Engineer: The target is a tRNA endonuclease-like protein from unclassified Caudoviricetes: MMTSKPHYVEYYYPDREDKRKELSHMISSANWMKYHHPELPFCHVPNEGMIPVQYREQLLSSGMKPGCSDFLLLAPRHGFTYAAIELKRATKDISSPVSDKQIEWLKACRAEGACSVVCYGFKSFKVFVEWYLN

The starting nanobody, numbered sequentially along its chain, is: QVQLQESGGGLVQAGGSLRLSCAASGSIARFNLVDWDRQAPGKQRELVATIFKSGIIDYADSVKGRFTISRDNAKNTVYLQMNSLKPEDTAVYYCNALRMRSYAEGTNYWGQGTQVTVSS

Computed backbone of the complex, before any changes:
Amino acid sequence: MMTSKPHYVEYYYPDREDKRKELSHMISSANWMKYHHPELPFCHVPNEGMIPVQYREQLLSSGMKPGCSDFLLLAPRHGFTYAAIELKRATKDISSPVSDKQIEWLKACRAEGACSVVCYGFKSFKVFVEWYLN
Amino acid sequence: QVQLQESGGGLVQAGGSLRLSCAASGSIARFNLVDWDRQAPGKQRELVATIFKSGIIDYADSVKGRFTISRDNAKNTVYLQMNSLKPEDTAVYYCNALRMRSYAEGTNYWGQGTQVTVSS
């Protein structure tokens, strides 16, 4: 199911038996992109949650942006300049909420012509990306 | 209004094969994806296979190598060929389709389901 929110569209196509952590969904999504779309400029933007404190200050000073979306798909499609993709776990009941910083980032991307989305799990990621690229 | 109808279910012995059909009342060329799901008694519905408009295909790990999803746009039909069937494949099988008008607007279509029973 797709749901329009003020600053992004939510993709909720859950696999209800999938209890994997967010990182597992990110790995699956990146591998799927590498296999099916290796020619496209696509990257995971690591969040600061797993970064030791001493490196966090250096990364922030060098331009790391809190709330930056998990993925950037830097290919223009459907009149959008790129896609900014936040990834969550497969179901809302086990996912963290979309934070104010994530919303601010997705809003800023949308203002610059991006397709801003939040995808609940690997299936939702595939549903969005297959639409975006075709 | 597009309608989906599954057929081809039935009773089969372990090791046997069945081919499920999902016939659409309209063009399937507009579907962004078609899923086959299944639901066993007392269990949650689980994804079995997906075919995207692009032709990319995904399978659940439990059916890889045994099941094949395919489509025939001329017949407006999506198929699930199920080989080497096991008792744990016993379930009601549903097809469902997604048609998107935009990144923010889509319609889901569901079939009524077809029973597959695999006896040992």
């Amino acid at each position: 199911m797709m749901t329009s929110k003020p600053h992004y569209v939510e993709y909720y196509y859950p696999d209800r038996e999938d209890k994997r952590k967010e990182l597992s969904h990110m790995i699956s999504s990146a591998n799927w992109m590498k296999y099916h779309h290796p020619e496209l400029p696509f990257c995971h933007v690591p969040n600061e949650g797993m970064i030791p404190v001493q490196y966090r200050e250096q990364l922030l000073s060098s331009g790391m942006k809190p709330g930056c979306s998990d993925f950037l798909l830097l290919a223009p499609r459907h009149g959008f300049t790129y896609a900014a993709i936040e990834l969550k776990r497969a179901t809302k009941d086990i996912s963290s909420p979309v934070s104010d910083k994530q919303i601010e980032w997705l809003k800023a991307c949308r203002a610059e012509g991006a397709c801003s989305v939040v995808c609940y799990g690997f299936k939702s990621f595939k549903v969005f990306v297959e639409w975006y690229l075709n | 209004q597009v309608q989906l109808q599954e057929s081809g279910g039935g009773l089969v012995q372990a090791g046997g094969s069945l081919r499920l059909s999902c016939a659409a009342s309209g063009s399937i060329a507009r579907f962004n994806l078609v899923d086959w799901d299944r639901q066993a008694p007392g269990k949650q519905r689980e994804l079995v296979a997906t075919i995207f408009k692009s032709g990319i295909i995904d399978y659940a790990d439990s059916v890889k190598g045994r099941f094949t999803i395919s489509r025939d746009n001329a017949k407006n039909t999506v198929y699930l060929q199920m080989n080497s069937l096991k008792p744990e494949d016993t379930a009601v099988y549903y097809c469902n389709a997604l048609r998107m008008r935009s990144y923010a607007e889509g319609t889901n279509y569901w079939g009524q389901g077809t029973q597959v029973t695999v006896s040992s």

Analyst: All structures and outcomes here come from computation, not from an assay.

Engineer: Does binding get worse or better with the binder edits L33Y+Y103A?

Analyst: Better, by prediction, so this becomes the parent for further edits. In CDR1, Y33 keeps leucine's contact with target V127 and also reaches target Y13. In CDR3, A103 gives up target V9, R110 and C115, but still touches F80 and W131 and keeps its backbone hydrogen bond to Y11. Neither edit can be credited alone.

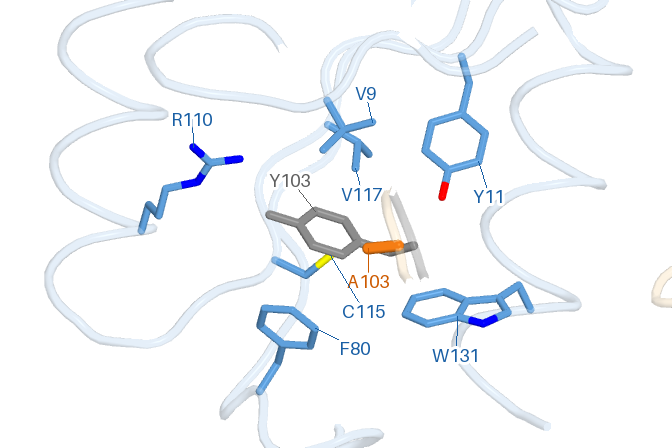
Y103A near target V9, Y11 and W131, with the old side chain gray, the new one orange and target residues blue. Here and below, any dashes link polar atoms that lie close in one sampled model; the discussion ignores those that don't recur across predictions.

Engineer: Is G106I tolerated without loss of affinity?

Analyst: No, predicted affinity drops sharply, and the parent stays. This CDR3 glycine only grazes target M2, and the isoleucine design cannot be placed reliably. The loop may need glycine's flexibility or small size.

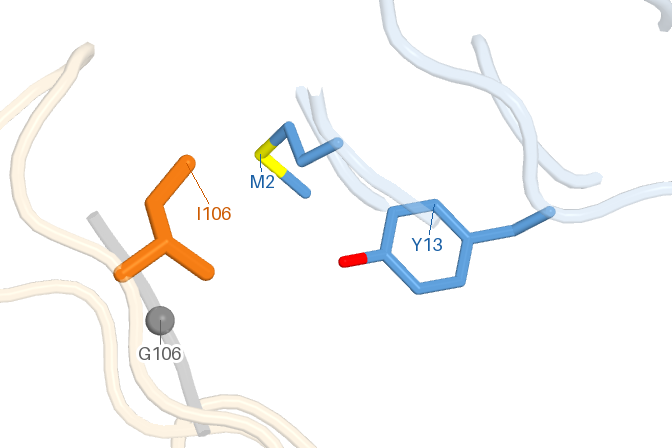
G106I beside target M2 and Y13.

Engineer: Relative to the parent, would D35N+I56T+L98R+S102K be expected to raise or lower binding?

Analyst: Lower it greatly, the prediction says. In the parent, D35 forms a salt bridge with target K123, I56 rests on target W32 and H36, L98 meets target M2 and Y13, and S102 is peripheral. No dependable complex emerges, but losing an acid and making two hydrophobic contacts polar could each hurt.

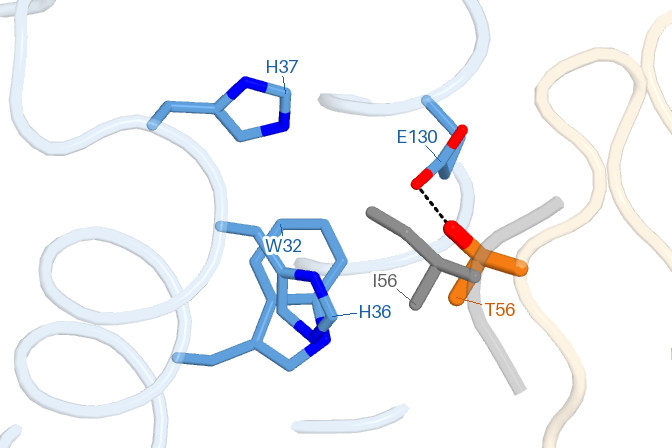
I56T beside target W32 and H36.

Engineer: Can you tell me whether F52H improves or worsens binding?

Analyst: It worsens predicted binding severely. Binder F52, in CDR2, lies against K126 and E130 on a target helix. The histidine design's placement is uncertain; its smaller, more polar ring probably covers the carbon stems of those side chains less well.

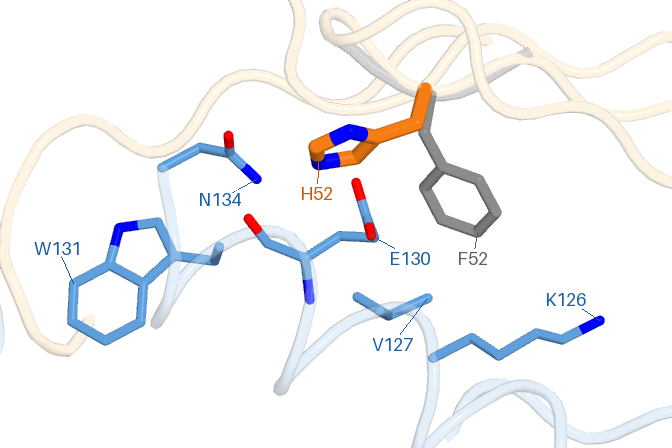
F52H overlaid on the parent's pose, near target K126, V127 and E130.

Engineer: Does binding get worse or better with R99E?

Analyst: Better, as modelled, and this is the new parent. Neither arginine nor glutamate at this CDR3 position touches the target consistently, so contacts don't explain the gain. An effect on overall charge or loop shape is possible.

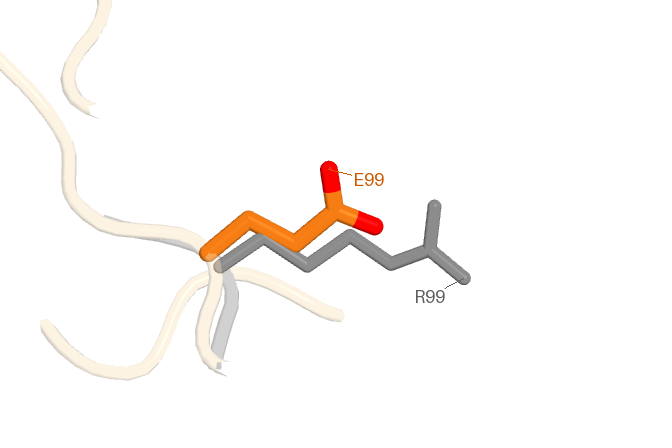
R99E, with no target residue close enough to draw.

Engineer: Is A29S+F52W+S102T+N108Q tolerated without loss of affinity?

Analyst: Yes, and predicted affinity even improves, so all four carry forward. W52 retains target K126 and E130 and adds K123 and V127. Binder position 29 still has no lasting contact, 102 still brushes target M2 and W131, and 108 still brushes target Y13. Unedited binder N32 now leans on target W131 and hydrogen bonds to its backbone and that of V127. The broader tryptophan ring plausibly helps, but its effect isn't isolated.

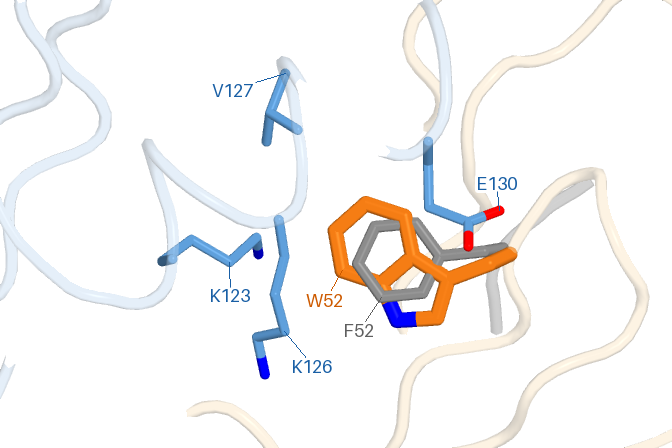
F52W beside target K123, K126, V127 and E130.

Engineer: Relative to this new parent, would D35Y be expected to raise or lower binding?

Analyst: Lower it, by prediction, so D35 stays. Tyrosine loses the salt bridge to target K123 and finds no stable replacement, while binder W52 also loses touch with that lysine. The negative charge may help hold K123 in position.

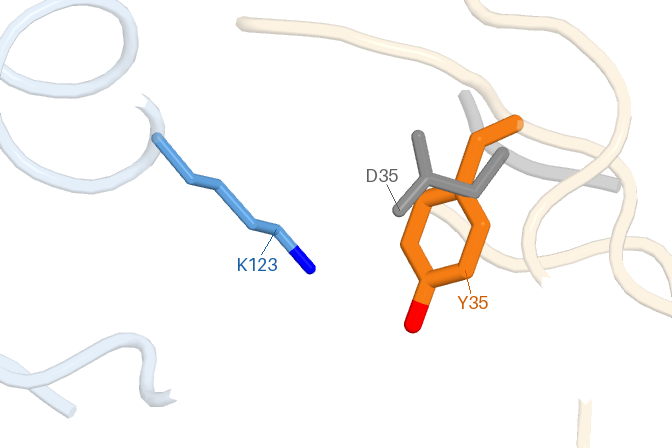
D35Y beside target K123.

Engineer: Does G106R improve or worsen binding?

Analyst: It worsens computed binding greatly. Where glycine skimmed target M2, arginine lies against target T3 and Y11 and hydrogen bonds to the backbones of T3 and E10. However, binder M100 loses target M2. As with isoleucine, a side chain here may disturb the loop, at a cost the new contacts don't repay.

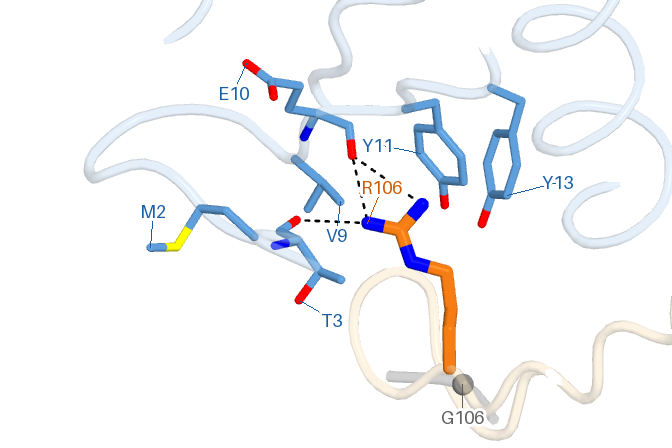
G106R among target M2, T3, E10 and Y11.

Engineer: Is binding worse or better with L98W+T102F+A103V+A104I?

Analyst: Far worse, as predicted. In the parent, L98 touches target Y13, A103 meets target Y11 and W131, A104 rests on target V9, and T102 sits at the margin. Enlarging all four may overcrowd CDR3, though there is no trustworthy structure to confirm that.

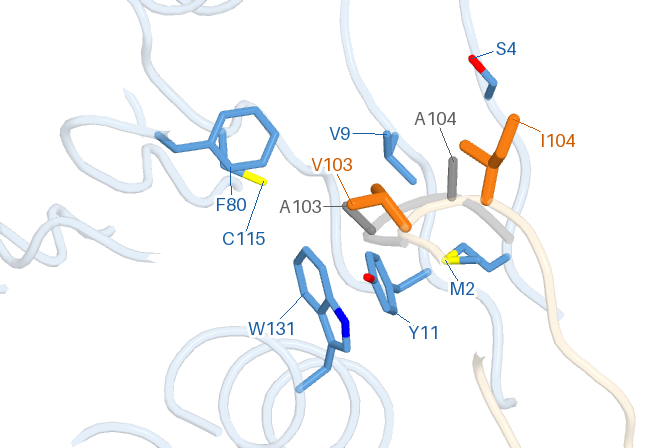
A103V+A104I near target V9, Y11 and W131.

Engineer: Is D35Y+I56Y tolerated without loss of affinity?

Analyst: No, much of the predicted affinity is lost. Again target K123 loses both its salt bridge and its contact with binder W52. Y56 touches target W32 and H36, just as isoleucine does. Since this fares worse than D35Y alone, I56Y probably adds a cost, though its contacts don't show why.

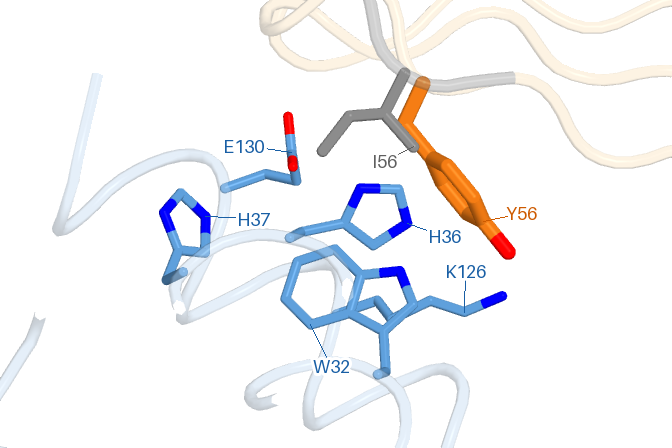
I56Y beside target W32 and H36.

Engineer: Would L98F be expected to raise or lower binding relative to the parent?

Analyst: Lower it steeply, as modelled. Phenylalanine keeps target Y13 and adds V127, and binder Q44 gains contact with target E17. But binder N32 loses its hydrogen bonds to the target backbone and its contact with W131. The larger ring may shift the binder enough to pull CDR1 away.

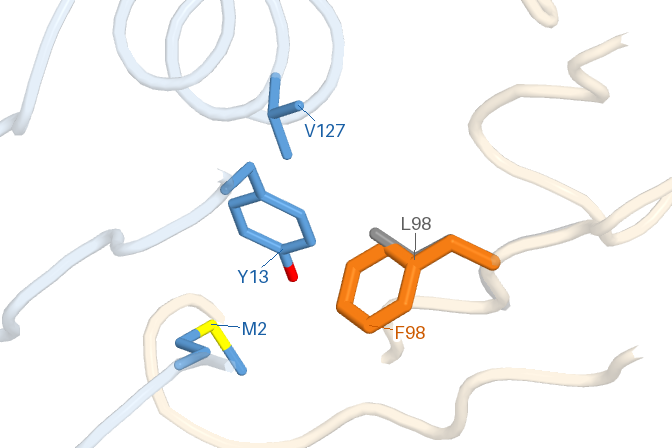
L98F among target M2, Y13 and V127.

Engineer: Can you tell me whether Y33K+D58G+M100F+A103T improves or worsens binding?

Analyst: It worsens predicted binding drastically, leaving the bound arrangement unclear. Y33K puts a positive charge where a ring lay against target K123 and V127, and D58G removes a salt bridge to target K126. Both seem ill suited to that lysine-bearing helix. The other edits alter two residues that meet target Y11 and W131, so the blame can't be assigned.

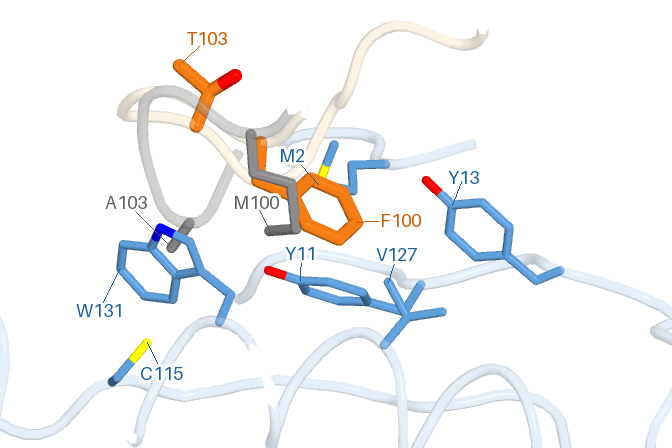
M100F+A103T overlaid on the parent's pose, near target M2, Y11 and W131.

Engineer: Does binding get worse or better with D35W+A104M?

Analyst: Much worse, by prediction, with no reliable placement on the target. Tryptophan cannot replace aspartate's charge pairing with target K123, and methionine may be too long where alanine meets target V9. Either or both could be responsible.

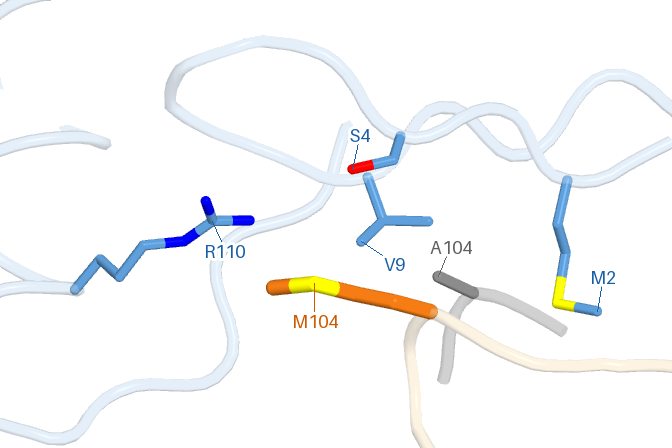
A104M near target M2, S4, V9 and R110.

Engineer: Is D35S+M100L+A103Q+G106K tolerated without loss of affinity?

Analyst: No, the expected loss is large, and the new contacts can't be determined. The design removes both the acid facing target K123 and the CDR3 glycine, each costly to replace in single edits. It also changes binder M100 and A103 beside target Y11 and W131, with unknown separate effects.

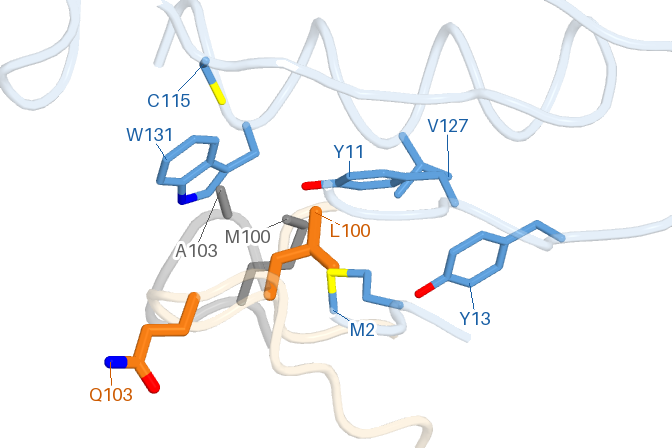
M100L+A103Q overlaid on the parent's pose, near target M2, Y11 and W131.

Engineer: Relative to the parent, would Y33Q+I56M+M100V+A103I be expected to raise or lower binding?

Analyst: Lower it greatly, the prediction says. I103 adds target V9, F80, C115 and V117, and M56 keeps target W32 and H36. But V100 no longer reaches target Y11, Q33 hardly meets target V127, and target K123 loses binder positions 33, 35 and 52. Those losses apparently outweigh the added hydrophobic contact.

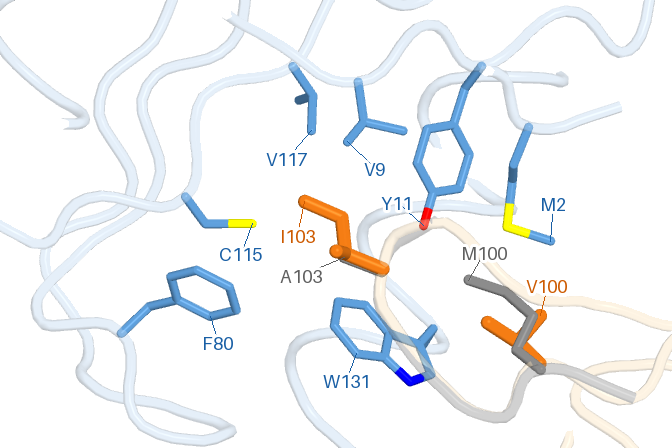
M100V+A103I among target V9, Y11, F80, C115 and W131.

Engineer: Which design is best overall?

Analyst: The one carrying A29S+L33Y+F52W+R99E+S102T+Y103A+N108Q. It is predicted to bind far better than the start, with a confidently modelled interface.

Its sequence is: QVQLQESGGGLVQAGGSLRLSCAASGSISRFNYVDWDRQAPGKQRELVATIWKSGIIDYADSVKGRFTISRDNAKNTVYLQMNSLKPEDTAVYYCNALEMRTAAEGTQYWGQGTQVTVSS

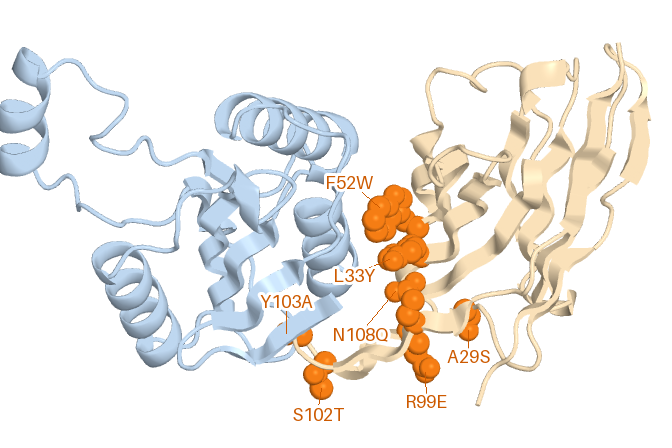
The whole final complex, with the target pale blue, the binder pale orange and side chains that differ from the start as orange spheres.

Engineer: What does this target want from a binder?

Analyst: The predictions favor acids and broad aromatic rings against the target helix running through K123 to W131. Binder D35 pairs with target K123 and binder D58 with target K126, though only D35 is tested alone. Binder Y33 and W52 cover the helix, while N32 hydrogen bonds to its backbone and S54 to target E130. Elsewhere, binder framework residue Q44 hydrogen bonds to target E17.

Around that helix, they favor hydrophobic side chains of moderate size: binder I56 on target W32 and H36, L98 on target Y13, and M100 on target M2, Y11 and W131. Alanine suffices at binder 103, whose backbone bonds to target Y11, and at 104, against target V9. Apart from L98, the evidence for these comes from combined edits. Glycine is preferred at binder 106, and glutamate over arginine at 99, although neither makes much contact.

The predictions argue against removing the acid at binder 35, or placing histidine at 52, a bulky ring at 98 or a large side chain at 106. Extra contacts are a poor guide when they come at the expense of existing ones.